User: How does this 79-residue minibinder sit on its target, an N-acetyltransferase domain-containing protein from the FCB group?

Target: MQDDPLIDGYTIGPARPEELEPICDIAKVAWESIHDAVIELVGAPIHEAVSGNWRERKANQIRRQYENNANWVLSVRSGGAVAGFVTFAIDEEMSLGTIRNNAVEAGHQGKGIATAMYCHVLDRFRLAGLAYASVTTGLDSGHAPARRAYEKVGFDLRREDVTYYQAL

Starting binder: VNYDYSQNSALYRLLMRLYHQFPSLFGFDRDPEDFIDLFKKRGMDDSEAAQRLEDEPGGDDLEEFLRRFVNDPPDDDDV

Model: The binder's first helix lies across target strands bearing Asp91, Thr98 and Arg100. An acidic loop and the second helix face the target's Arg57, Gln61 and Arg64. All structures and binding changes here come from computation, with nothing measured.

User: What does the binder substitution p.Arg17Ile do?

Model: Predicted binding is essentially unchanged, so the starting design remains the parent sequence, the best so far. Isoleucine cannot keep arginine's salt bridges to the target's Asp91 and Glu93, but binder Arg13 takes them over, probably compensating.

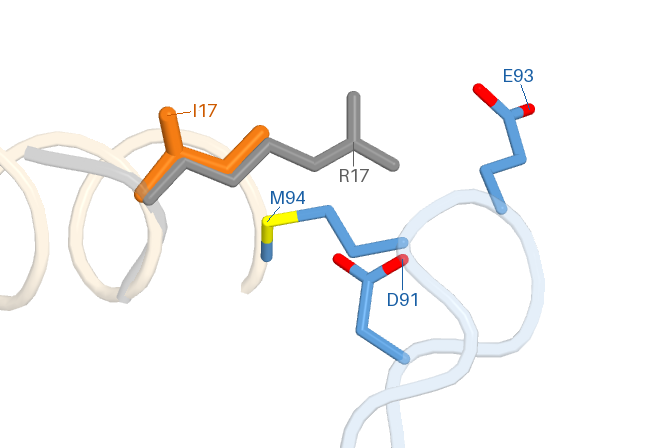
Position 17 in p.Arg17Ile, with the old side chain gray, the new one orange, and target Asp91, Glu93 and Met94 blue. Here and below, any dashes link polar atoms that lie close in one sampled model; only those that persist from model to model count as bonds in the text.

User: And p.Asn8Tyr, in the first helix?

Model: It is predicted to leave binding about level and is set aside. Asparagine only grazes target Asn68, whereas tyrosine rests against Glu67 and Asn68 and hydrogen-bonds to Arg64's backbone. Contacts lost by binder residues 3 to 5 may offset this.

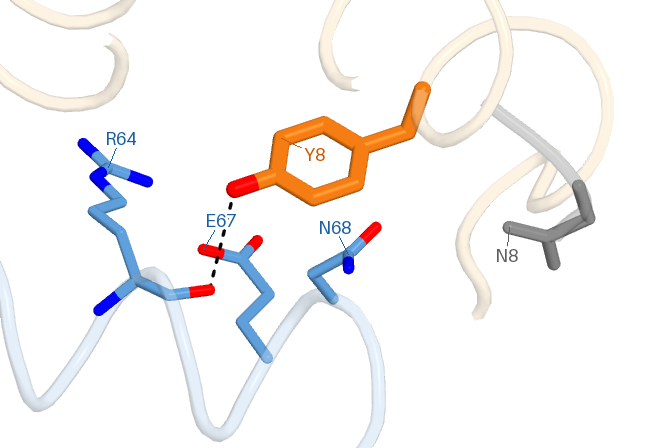
Position 8 in p.Asn8Tyr, with target Arg64, Glu67 and Asn68.

User: What about p.Tyr3Trp + p.Tyr19Thr + p.Asp29Asn + p.Arg30Pro?

Model: Together they are predicted to diminish binding sharply, leaving no reliable placement. Neutralizing Asp29 would remove its salt bridge to target Arg57, and proline could strain that loop, but no single substitution can be blamed.

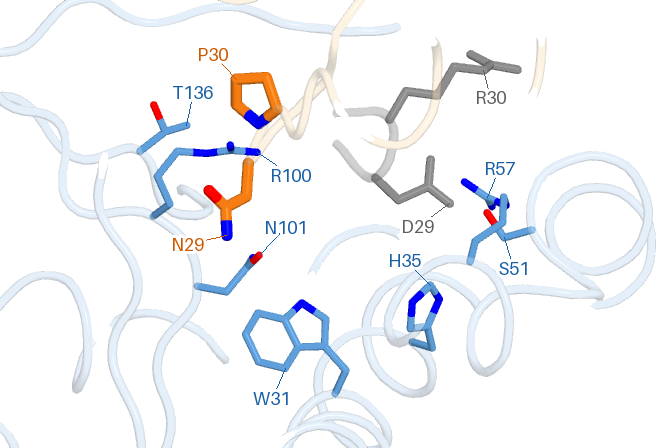
The p.Asp29Asn + p.Arg30Pro sites on the earlier pose, near target His35, Ser51 and Arg57.

User: How does p.Pro32Lys fare?

Model: It is predicted to diminish binding greatly, and the binder's position becomes uncertain. Pro32, in the second helix, only brushes target Arg100. Lysine may be repelled there, or proline's rigidity may matter.

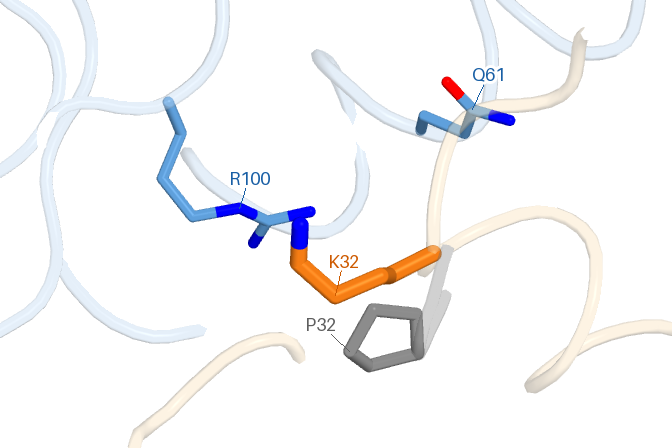
The p.Pro32Lys site on the earlier pose, near target Gln61 and Arg100.

User: And p.Pro23Tyr?

Model: This is predicted to diminish binding severely, with no dependable complex. The loop proline nestles against the target's Arg159 and Asp161, and tyrosine may be too bulky or alter the turn.

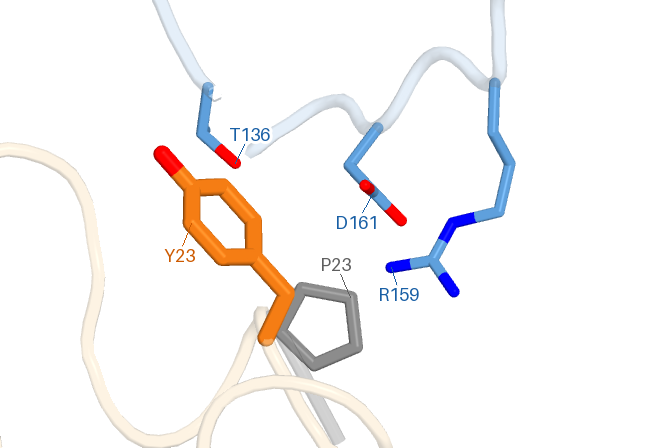
Position 23 in p.Pro23Tyr, with target Thr136, Arg159 and Asp161.

User: What happens with p.Lys40Arg?

Model: It is predicted to boost binding and enters the parent sequence. Both side chains sit near the like-charged target Arg64, but arginine adds a salt bridge to Glu67, plausibly through its longer reach from the second helix.

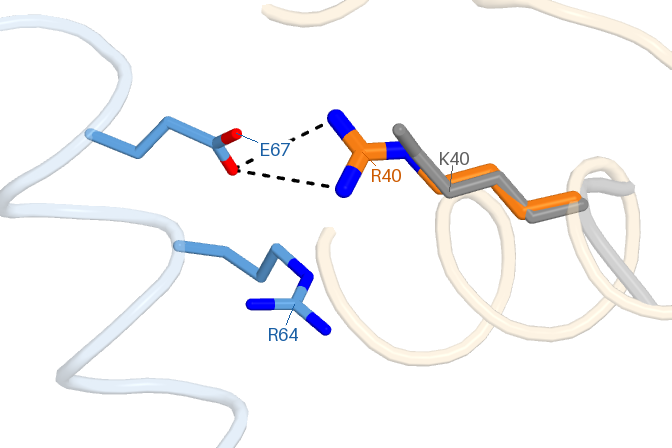
Position 40 in p.Lys40Arg, with target Arg64 and Glu67.

User: What about p.His20Met?

Model: Predicted binding hardly moves, and histidine stays. Methionine gives up a hydrogen bond to target Thr98 while touching more of the strand surface, including Ala89 and Ile90. The binder shifts and its Met16 leaves Thr98, so gains and losses may cancel.

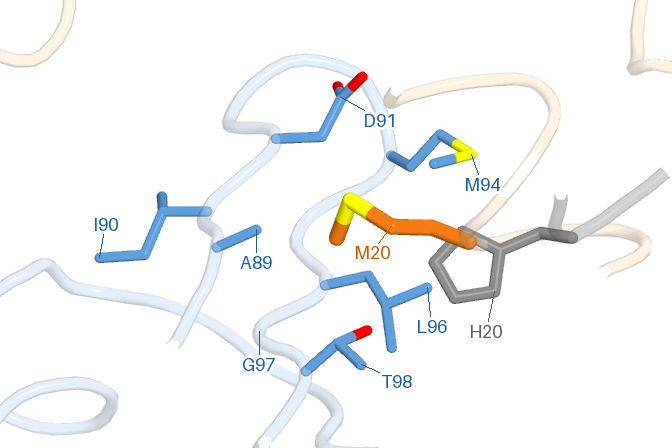
Position 20 in p.His20Met, with target Ala89, Ile90, Leu96 and Thr98.

User: And p.Glu33Lys?

Model: The swap is predicted to diminish binding drastically, without a credible pose. Glu33, in the second helix, pairs with target Arg100 and hydrogen-bonds to Gln65. Reversing its charge probably turns attraction into repulsion.

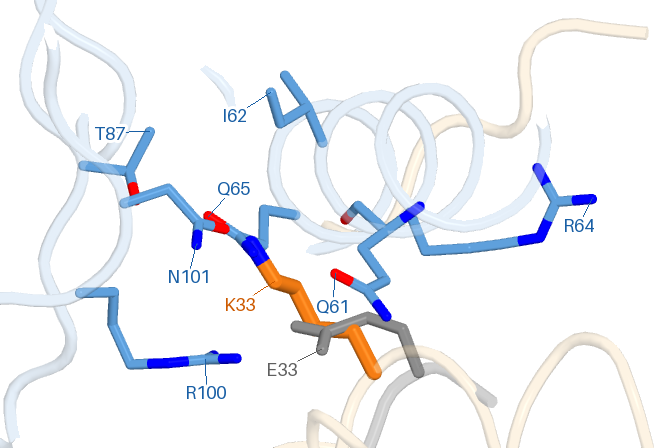
The p.Glu33Lys site on the earlier pose, near target Arg64, Gln65 and Arg100.

User: How about p.Asp31Glu, in the loop?

Model: This one is predicted to boost binding and is carried forward. Glutamate keeps aspartate's contacts with target Gln61 and Arg100, adding a salt bridge to Lys58 and a hydrogen bond to Asn101. One extra methylene apparently brings both within reach.

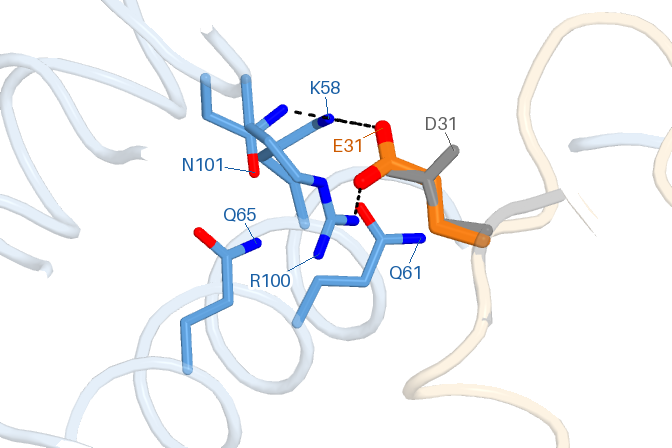
Position 31 in p.Asp31Glu, with target Lys58, Arg100 and Asn101.

User: What does p.Asp37Phe do?

Model: It is predicted to diminish binding substantially. The ring still touches target Arg64 but cannot replace aspartate's salt bridge. Nearby in the second helix, binder Asp34 also loses its pairing with target Arg57.

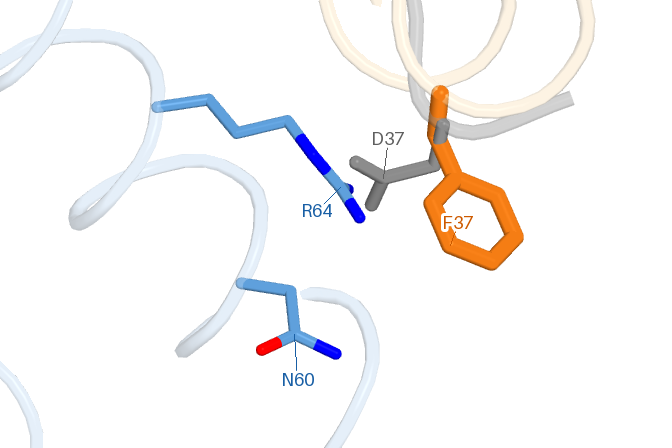
Position 37 in p.Asp37Phe, with target Asn60 and Arg64.

User: And p.Arg30Phe + p.Pro32Lys?

Model: The pair is predicted to diminish binding steeply, with no trustworthy arrangement. Arg30 only skims target Arg57. Lys32 alone had a similar effect in an earlier round, so phenylalanine's role is unresolved.

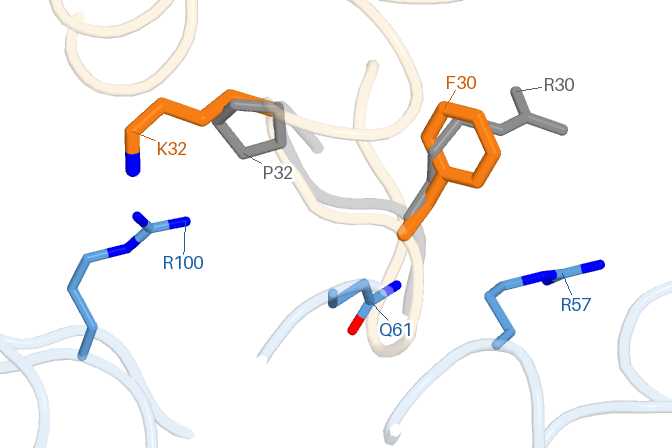
The p.Arg30Phe + p.Pro32Lys sites, with target Arg57, Gln61 and Arg100.

User: What about p.Asp37Tyr?

Model: Tyrosine is predicted to diminish binding heavily. It makes no lasting target contact, and the bridges to target Arg64 and Arg57 vanish as they do with phenylalanine. This position seems to need its small, charged side chain.

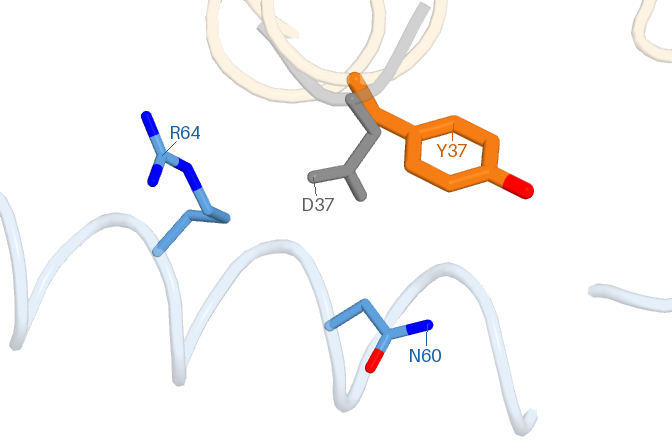
Position 37 in p.Asp37Tyr, with target Asn60 and Arg64.

User: How does p.Asn8Leu + p.Pro57Lys fare?

Model: The combination is predicted to boost binding, and both join the parent sequence. Leucine extends asparagine's contact with target Asn68 to Glu67, while binder position 57, in the third helix, has no persistent contact either way. Added packing could contribute, but tyrosine touched both residues without a net gain, and neither substitution is isolated.

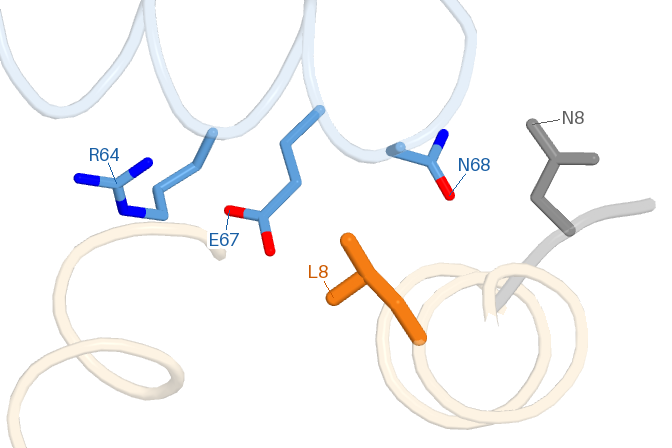
Position 8 in p.Asn8Leu, with target Arg64, Glu67 and Asn68.

User: And p.Tyr12His + p.Arg13Lys?

Model: Binding is predicted to hold steady, so neither is adopted. Histidine preserves tyrosine's contacts with target Asn68 and Arg100 and adds a hydrogen bond to Asn68. Position 13 merely trades a glancing contact with target Asp91 for one with Glu93.

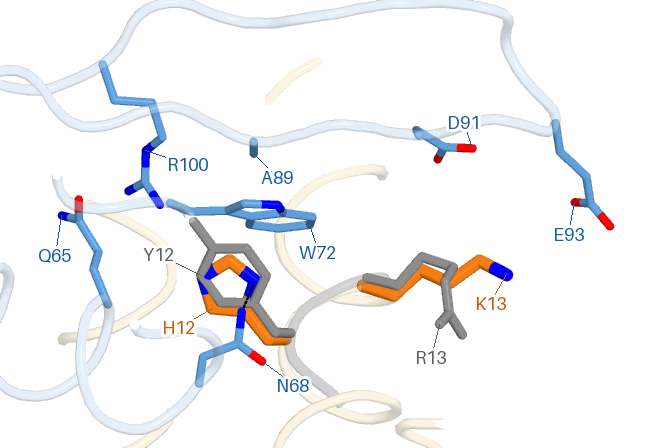
The p.Tyr12His + p.Arg13Lys sites, with target Asn68, Asp91, Glu93 and Arg100.

User: What happens with p.Arg40Lys?

Model: The reversal is predicted to diminish binding markedly. Lysine loses the bridge to target Glu67, and binder Leu8 slips off that residue too, supporting the idea that arginine anchors this edge.

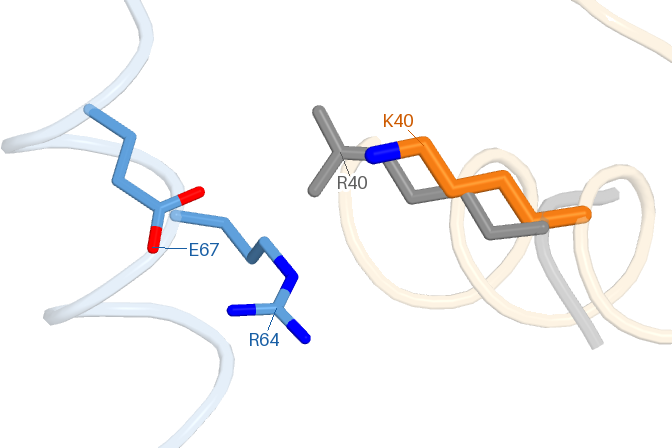
Position 40 in p.Arg40Lys, with target Arg64 and Glu67.

User: What about p.Leu11Phe + p.Glu31Asp + p.Glu33Asp + p.Glu63Gln?

Model: This set is predicted to diminish binding considerably. Both shortened acids still pair with target Arg100, but Asp31 loses Lys58 and Asn101, and the binder shifts. Binder positions 11 and 63 make no stable contact. Shortening residue 31 is a likely contributor, given its earlier round, though the others may share responsibility.

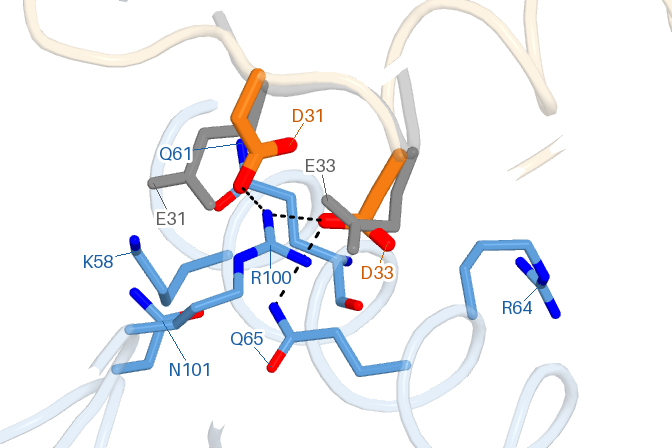
The p.Glu31Asp + p.Glu33Asp sites, with target Lys58, Gln61, Arg100 and Asn101.

User: And p.Tyr5Arg + p.Tyr12His + p.Leu18Ala + p.Ser47Ala?

Model: The group is predicted to boost binding and is kept. Tyr5 has no steady contact in the parent sequence, whereas arginine hydrogen-bonds to the backbone of target Glu67 and Asn68. His12 trades tyrosine's hydrogen bond to target Arg100 for one to Asn68, and neither alanine engages the target. Arg5 is a plausible contributor, but the credit cannot be divided.

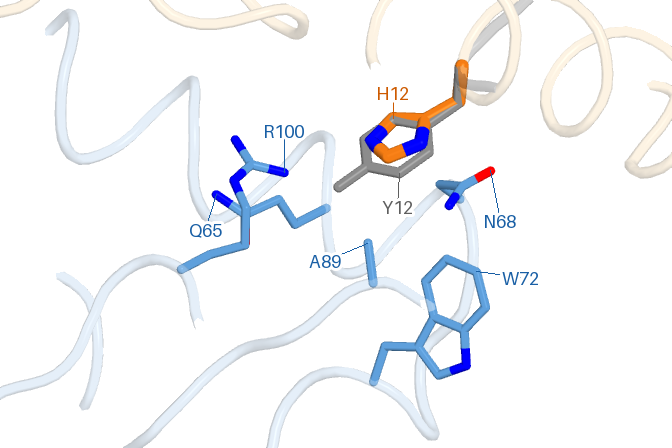
Position 12 in p.Tyr12His, with target Asn68 and Arg100.

User: Which design is best overall?

Model: That last one, predicted to bind far better than the start, with a confidently modelled interface. It carries p.Tyr5Arg + p.Asn8Leu + p.Tyr12His + p.Leu18Ala + p.Asp31Glu + p.Lys40Arg + p.Ser47Ala + p.Pro57Lys.

Final binder: VNYDRSQLSALHRLLMRAYHQFPSLFGFDREPEDFIDLFRKRGMDDAEAAQRLEDEKGGDDLEEFLRRFVNDPPDDDDV

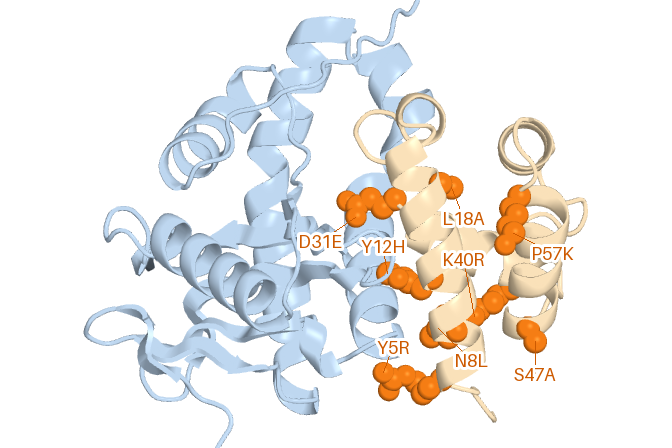
The final complex, with the target pale blue, the binder pale orange and side chains differing from the start as orange spheres.

User: What does this target want from a binder?

Model: The predictions favor acids facing its basic patch: binder Asp29 and Asp34 for target Arg57, a long Glu31 for Lys58 and Arg100, Glu33 for Arg100, and Asp37 for Arg64. They also favor arginine over lysine at binder position 40, reaching target Glu67.

The first helix is more tolerant. Binder Arg5, Leu8 and His12 supply hydrogen bonds and packing around target Glu67 and Asn68, though their separate value is unknown. Binder Met16 and His20 cover the strands, and Arg17 meets target Asp91 and Glu93, a job Arg13 can apparently assume.

The predictions favor keeping the binder's prolines at 23 and 32, and avoiding lysine at 32 or 33 and aromatic rings at 23 or 37.